The surface this antibody covered was a loop and the strands beside it, on a Moraxellaceae signal peptidase, or possibly one domain of it. Everything we will see, structures and outcomes alike, was predicted by computer, and none of it was tested in the laboratory.

The target: MKNWTIGLACLMSCAMTHAADIAGIWRTIDDRTGFSKALVEIKKQPDGSYTGTIIKIIPRPNYAPKELCQRCPAPYTDKPILGMTVLWGLKPDPNRSNHYTGAQVLDPLSGKLYKGKAKVNADNRQLSMRGYVGISALGRSQIWVREH

The starting antibody Fv: VH: QVQLTESGPGLVAPSQSLSITCTVSGFSITNYAFHWVRQPPGKGLEWLVVIIIFDVKKYNSALKSRLSISKDNSKSQVFLKMNSLQTDDTAMYYCARLFPMDYWGQGTTLTVSS VL: DIELTQSPATLSVTPGDSVSLSCRASQSVSDYLHWYQQKSHESPRLLIKYASTLESGIPSRFSGSGSGTDFTLSINSVETEDFGMYFCQQHGNFRFTFGGGTKLEIK

Modelled complex:
Amino acid sequence: MKNWTIGLACLMSCAMTHAADIAGIWRTIDDRTGFSKALVEIKKQPDGSYTGTIIKIIPRPNYAPKELCQRCPAPYTDKPILGMTVLWGLKPDPNRSNHYTGAQVLDPLSGKLYKGKAKVNADNRQLSMRGYVGISALGRSQIWVREH
Amino acid sequence: QVQLTESGPGLVAPSQSLSITCTVSGFSITNYAFHWVRQPPGKGLEWLVVIIIFDVKKYNSALKSRLSISKDNSKSQVFLKMNSLQTDDTAMYYCARLFPMDYWGQGTTLTVSS
Amino acid sequence: DIELTQSPATLSVTPGDSVSLSCRASQSVSDYLHWYQQKSHESPRLLIKYASTLESGIPSRFSGSGSGTDFTLSINSVETEDFGMYFCQQHGNFRFTFGGGTKLEIK
């Protein structure tokens, strides 16, 4: 009567619940051009908020990407864009599943700060990242695709 | 040199499906967005659909239920399918690349008639 | 969702005239507004991108201005090869819309 816990083994293999978490590596799709400009790593922090850090800058044909945050406010002025945390304070929206709100977003090319919110699609593979000043209806959205 | 060339059936009966192909040369299409845009005879341009990187797709909301788009990177081809054709789908159909659309094909004419 | 209204629908001019074509958006599109030329029996050709940036290879007599909801394409001293259709197009928030077009024709 040894190891007759087939039901327990099935329960352990069915306990994968990672699909709802937005942590991971995301490829950005630029809303101006439709090209990918960066890979961003989203990490969950101990306080339950999420940060986003640029881990790769993607070159494009006939376009040399900017390397420094030249237009950025202190403390980001003239800092390398690669390795910069440009998204922080993103938290689950308690009223809407698959929605995230409360973020600050730095655009390292313009140096502008935005409020940020996001929506992840049902299969956890596309993230709509919205940056805005004032009301979100007047903001800009990018599509981020999970890189894996 | 960059070239986009549309090809399709020319004439199709009502209620049938359209399949048209954009064949691309002069660059690798993998990381480029592609659009389908149509123009009825004597009328303006109507945007239909875009395919972006990683199969991200956006549709004209009025036509979404009838449209599909796909891309075969190895063949350098972009495909449009449109179901349930009607006579008012008669138009020139163009493929174009990027935002904004910097290169356009010459177009292919579709006539929907009995 | 976002409508682009072009005016006038037809503009009749003599070569050498300077003209302005209007495009109005139903809501702000920032500078995500582009202009295309289409001559008879040809495909559209990109002229102006992001409201005011001249596409490579386009003559400097073409210029664009505006932001938000009101945009203008200007042609300084129209040449005979400029007659045809002109379309504005926006792509704010991954939504793509063309205006109805302005026909530029010889007087």

We will prefix the binder's heavy and light chains with H: and L:, leave target residues bare, and number sequentially along each chain. The loop ran from D30 to S36, with charged D31 and R32 followed by T33, G34 and F35. The strands offered hydrophobic I29 and I143 alongside R27 and R140.

## Variant 1

The H:Y32→F + L:F94→I variant was dropped, predicted to bind worse than the start. H:F32 kept F35 and added P61. The smaller L:I94 held D31 and I143 but let go of I29 and Q142, and L:N93 lost its backbone hydrogen bond to S141. Shorter reach was a plausible cost.

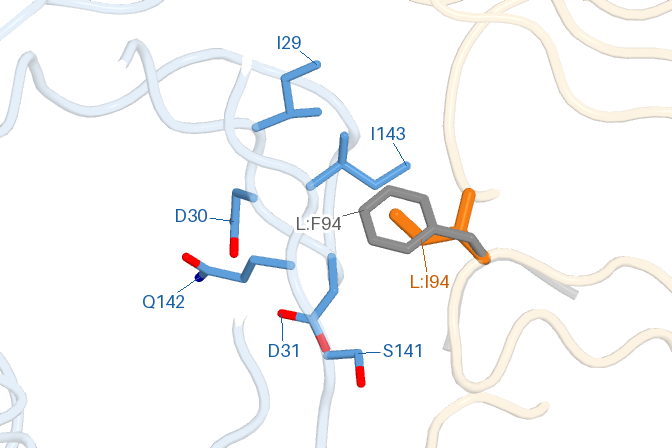
L:F94→I near I29, D31, Q142 and I143, with the old side chain gray, the new one orange and target residues blue, as in all close-ups. Dashes in these pictures mark polar contacts in a single prediction; the description keeps to bonds found in a majority of the models.

## Variant 2

Next came H:F54→Y + H:L98→N, a tighter binder in the prediction than the starting design. H:Y54 still lay against R27, now hydrogen-bonded to it, and reached V145. H:N98 only grazed F35, which leucine had rested against. We cannot divide the credit, but both mutations were carried forward.

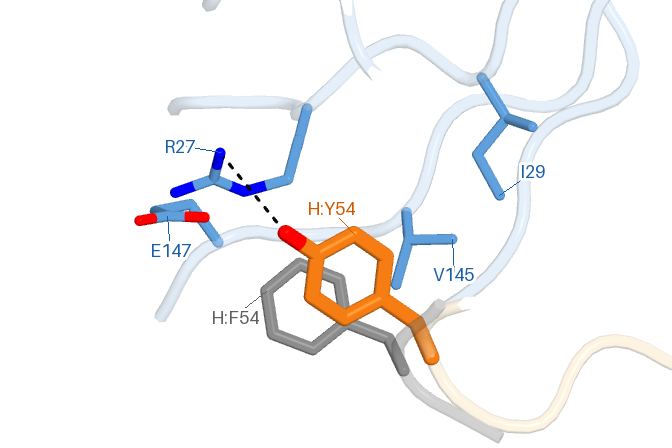
H:F54→Y beside R27, I29 and V145.

## Variant 3

All told, L:H91→N + L:N93→R was expected to bind far more weakly. L:H91 had hydrogen-bonded to the backbone of D31 and R32, and L:N93 to that of G139 and S141. The variant could not be placed reliably, so losing those bonds was only a possible explanation.

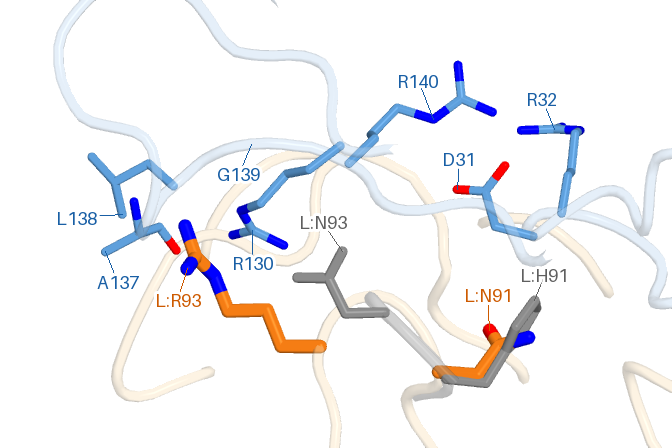
L:H91→N + L:N93→R laid onto the earlier pose, near D31, R32, R130 and G139.

## Variant 4

Setting H:I53→W + L:F94→K against the best design so far, predicted binding heavily favored the existing design. Again no trustworthy arrangement emerged. Both original side chains had touched I29, and either tryptophan's bulk or lysine's charge may have suited that hydrophobic spot poorly.

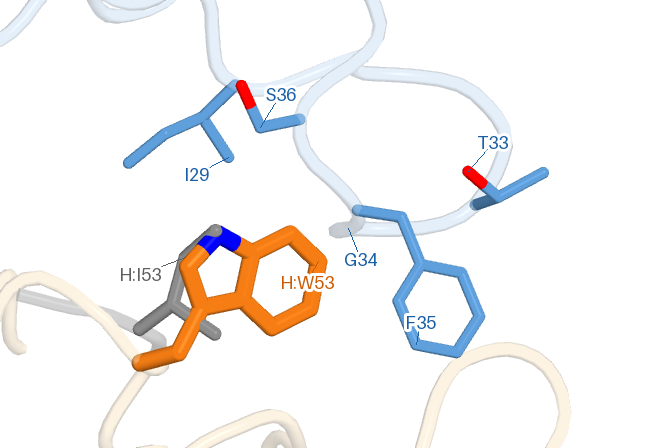
H:I53→W laid onto the earlier pose, near I29, F35 and S36.

## Variant 5

The H:Y32→F + H:F99→N variant was set aside, with much worse computed binding. H:F32 no longer held F35, and H:N99 merely brushed T33 and G34, where the ring had rested. H:V56 and L:F94 also left I29. New contacts with Q126 and R130 apparently could not compensate.

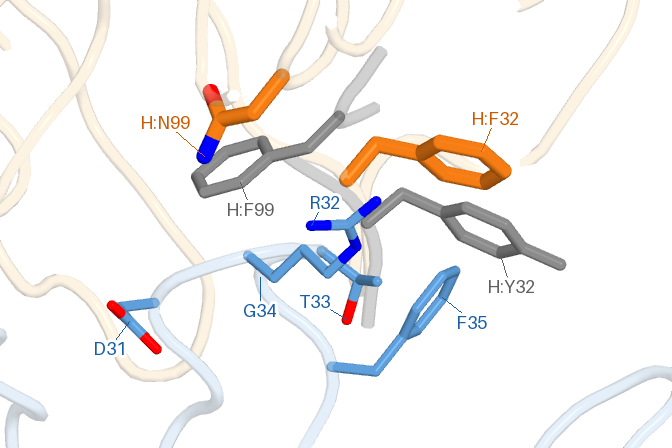
H:Y32→F + H:F99→N along the loop from D31 to F35.

## Variant 6

With L:Y32→I + L:H91→R, we got a far looser predicted binder. Isoleucine still touched R32 but could not make tyrosine's hydrogen bonds to D31 and R140. L:R91 gained a salt bridge to D31, yet lost the R32 backbone bond and sat near R140, where repulsion may have offset the gain.

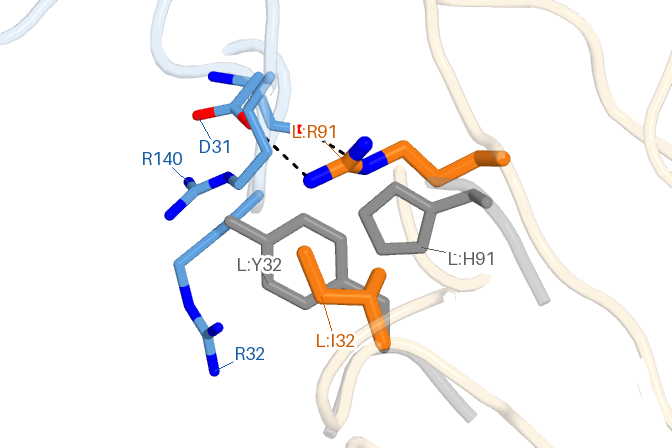
L:Y32→I + L:H91→R beside D31, R32 and R140.

## Variant 7

Overall, H:K58→N + H:N98→R bound more weakly in the model. H:N58 gave up lysine's faint touch on I143, while H:R98 made fuller contact with F35 than asparagine had. These contacts did not explain the decline.

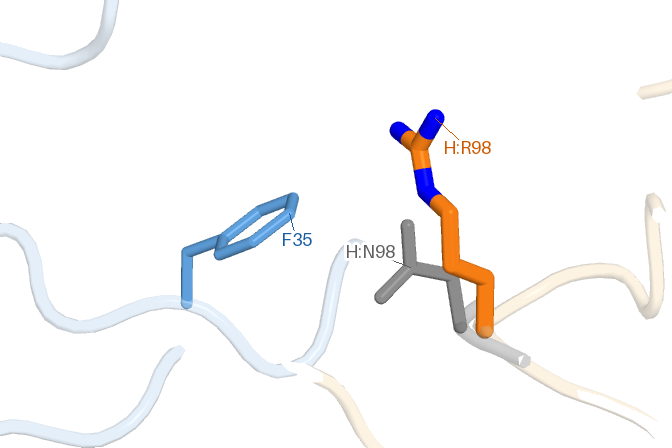
H:N98→R next to F35.

## Variant 8

For H:Y32→F + L:F94→V versus the best design so far, the predicted advantage stayed with the latter. H:F32 kept F35, but L:V94 retained only D31, losing I29, Q142 and I143. Valine looked too short, although the heavy-chain mutation could have contributed.

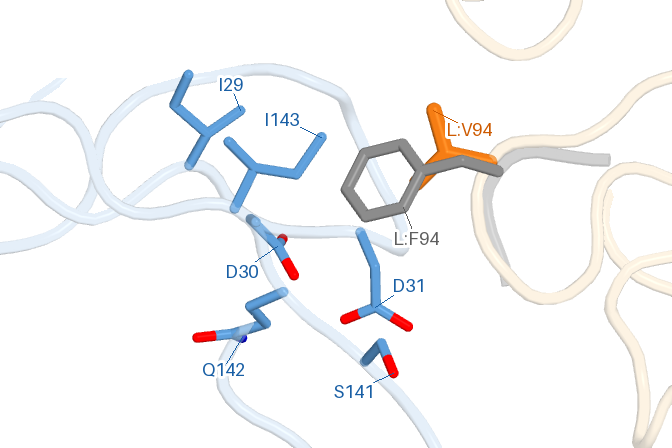
L:F94→V near I29, D31, Q142 and I143.

## Variant 9

The L:Y32→M + L:N93→K variant brought no real gain or loss in predicted binding, and was not kept. L:M32 lay against D31, R32 and R140 without tyrosine's hydrogen bonds. L:K93 traded backbone bonds to G139 and S141 for one to A137, and met the like-charged R130. New packing may have balanced those costs.

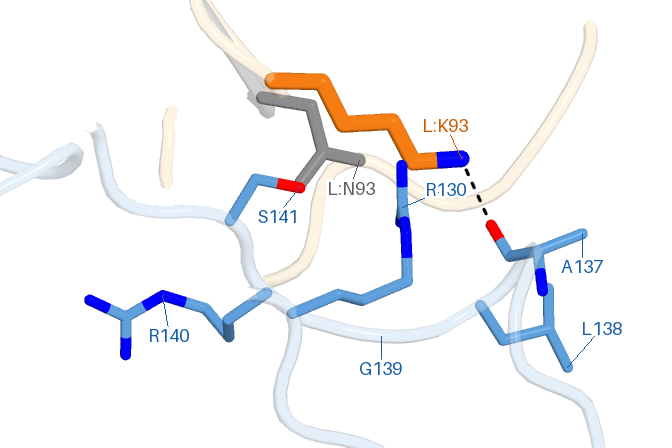
L:N93→K near R130, A137, G139 and S141.

## Variant 10

Then came H:I53→L + H:F99→L, modelled as a looser binder than the best design so far. H:L99 preserved the contacts with T33 and G34. H:L53, however, only skimmed I29, F35 and S36, and both H:V56 and L:F94 lost I29. Looser packing around I29 was a likely cause.

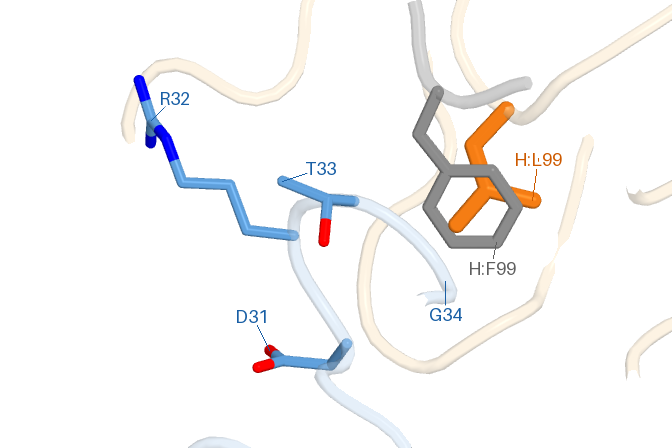
H:F99→L beside T33 and G34.

## Variant 11

Taken together, H:Y32→R + H:F99→T weakened predicted binding sharply. H:R32 scarcely reached F35, and H:T99 kept T33 but not G34. L:F94 picked up G34 while losing I29, Q142 and I143, suggesting that replacing the two rings had shifted the wider fit.

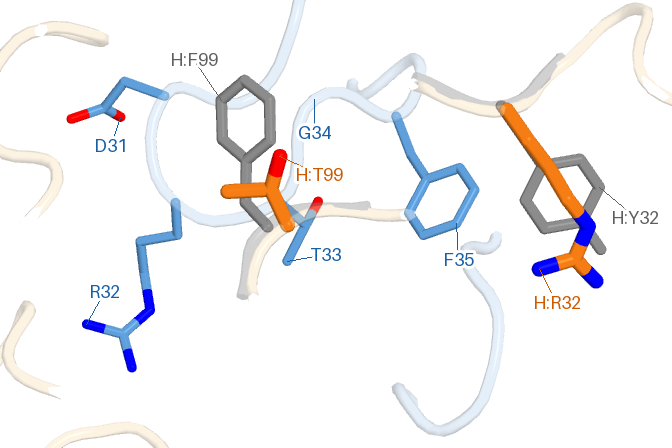
H:Y32→R + H:F99→T near T33, G34 and F35.

## Variant 12

Comparing H:Y54→F + H:P100→W with the best design so far, the predicted advantage went to the variant. Proline had made no lasting contact, whereas H:W100 lay against T33 and F35. H:F54 gave up the R27 hydrogen bond but touched R27, I29, S36 and V145. The added nonpolar contact probably outweighed this loss and those of light-chain bonds to the D31 and S141 backbone. Both mutations were carried forward.

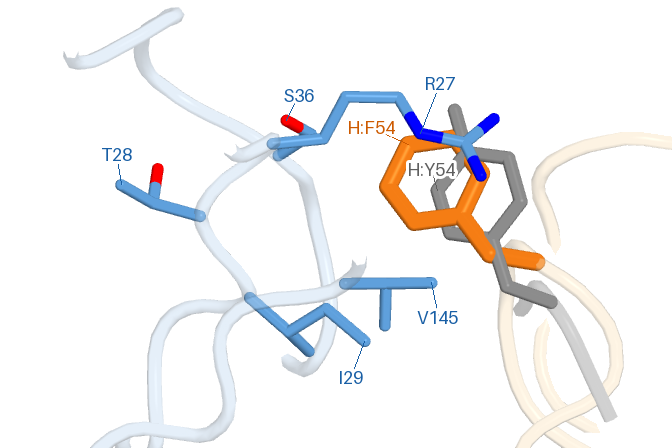
H:Y54→F among R27, I29, S36 and V145.

## Variant 13

The H:I52→Y + H:F99→L variant left computed binding about level, so it was not adopted. H:Y52 touched G34 instead of I29, H:I53 gained F35 and S36, and H:L99 kept T33 and G34. A ring at H:99 therefore seemed dispensable, at least in this combination.

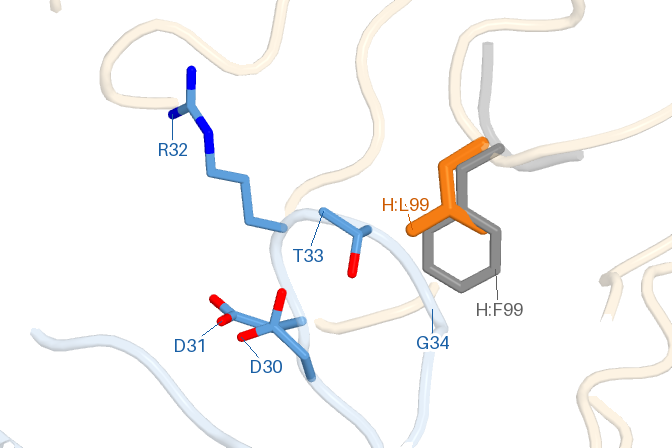
H:F99→L against the loop from D30 to G34.

## Variant 14

In L:Y50→Q + L:F94→V, we had a much looser predicted binder. L:Q50 still hydrogen-bonded to R32, though no longer to its backbone, and offered no ring to lie against it. L:V94 kept D31 and I143 but lost I29, D30 and Q142. Either lost ring could have mattered.

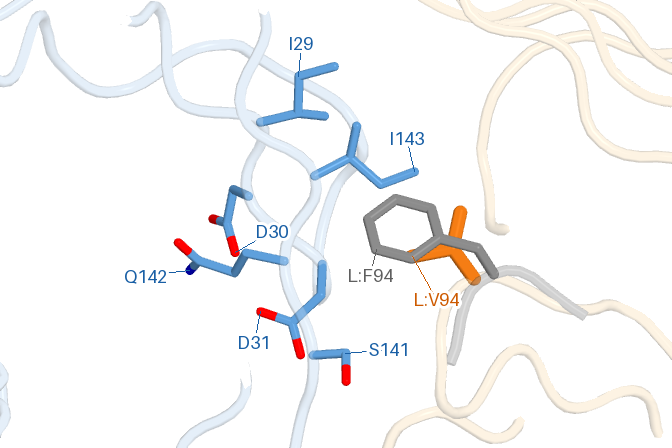
L:F94→V near I29, D30, Q142 and I143.

## Variant 15

On balance, H:F99→W + L:D31→A was expected to bind far more weakly. H:W99 added backbone hydrogen bonds to the target's D31 and R32, but L:A31 abandoned the salt bridge to R32. H:Y32 also lost F35, H:W100 lost T33, and L:Y32 lost its bond to D31. The missing charge, crowding by tryptophan, or both may have been responsible.

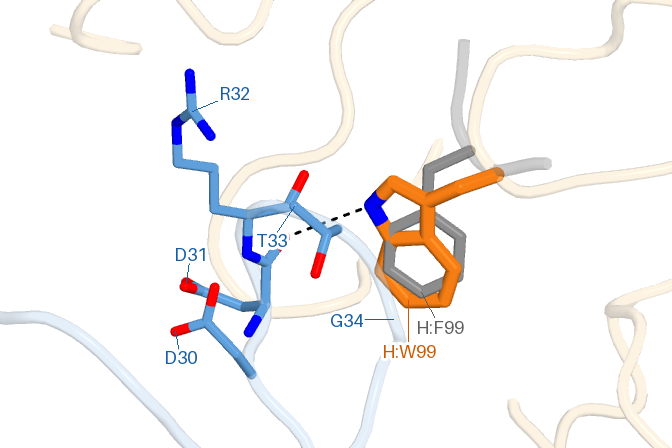
H:F99→W beside D31, R32, T33 and G34.

## Variant 16

Between H:I52→N + L:F94→L and the best design so far, the prediction strongly preferred the latter. Both original residues had touched I29, so thinner hydrophobic cover there was a reasonable guess. With no dependable model of the complex, it remained a guess.

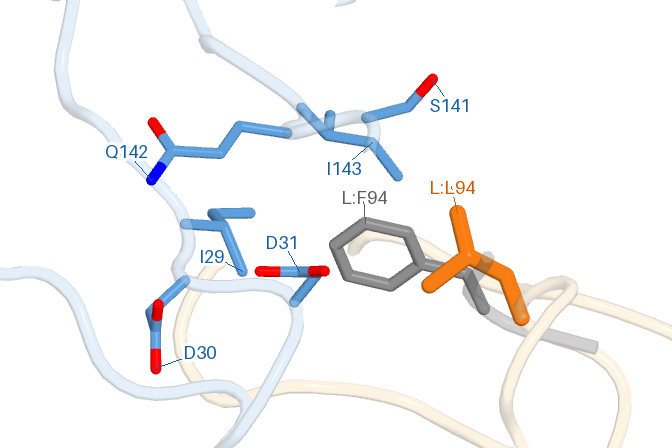
L:F94→L laid onto the earlier pose, near I29, D31 and I143.

## Variant 17

The H:F54→S + H:F99→H variant was discarded, with far worse predicted binding. H:S54 kept only V145, giving up R27, I29 and S36. H:H99 still met T33 and G34, but L:H91 lost its R32 backbone bond. Serine's small size and histidine's polarity were both suspects.

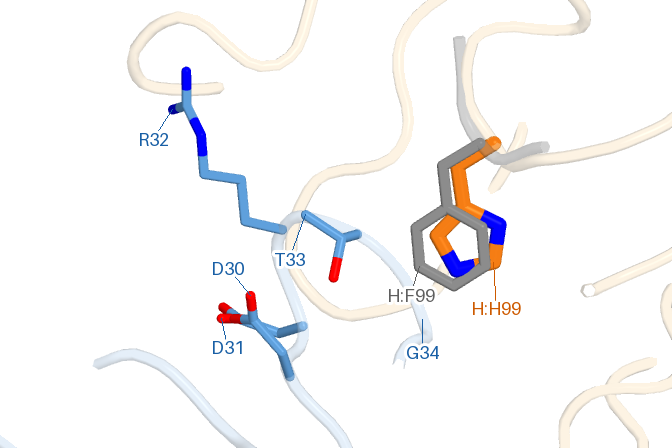
H:F99→H beside T33 and G34.

## The design and its target

The best design overall was variant 12: VH: QVQLTESGPGLVAPSQSLSITCTVSGFSITNYAFHWVRQPPGKGLEWLVVIIIFDVKKYNSALKSRLSISKDNSKSQVFLKMNSLQTDDTAMYYCARNFWMDYWGQGTTLTVSS VL: DIELTQSPATLSVTPGDSVSLSCRASQSVSDYLHWYQQKSHESPRLLIKYASTLESGIPSRFSGSGSGTDFTLSINSVETEDFGMYFCQQHGNFRFTFGGGTKLEIK

It was predicted to bind far better than the start, with a confidently modelled interface. Because H:54 had returned to phenylalanine, the net gain came from H:L98→N + H:P100→W.

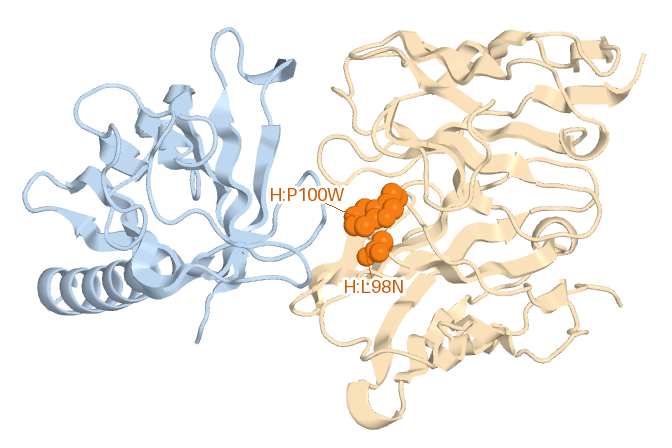
The final complex, with the target pale blue, the binder pale orange and side chains that differ from the start as orange spheres.

So what did the predictions favor? Since mutations always came in pairs, our conclusions about single positions are inferences.

On the strands, they favored hydrophobic cover of I29 by H:I52, H:I53 and H:V56, an aromatic ring at H:54 reaching R27 and V145, and phenylalanine at L:94 spanning I29 to I143. Every variant that replaced L:F94 fared worse.

Over the loop, they favored H:Y32 against F35, tryptophan at H:100 against T33 and F35, and phenylalanine, or perhaps leucine, at H:99 over T33 and G34. Around the target's D31 and R32, they favored an acid at L:31 for the salt bridge, with L:Y32, L:Y50 and L:H91 supplying hydrogen bonds, though methionine at L:32 was tolerated in one pairing.

The changes to avoid were small or polar replacements at H:54, H:99 and L:94, removal of the acid facing R32, and positive charge at L:91, close to R140.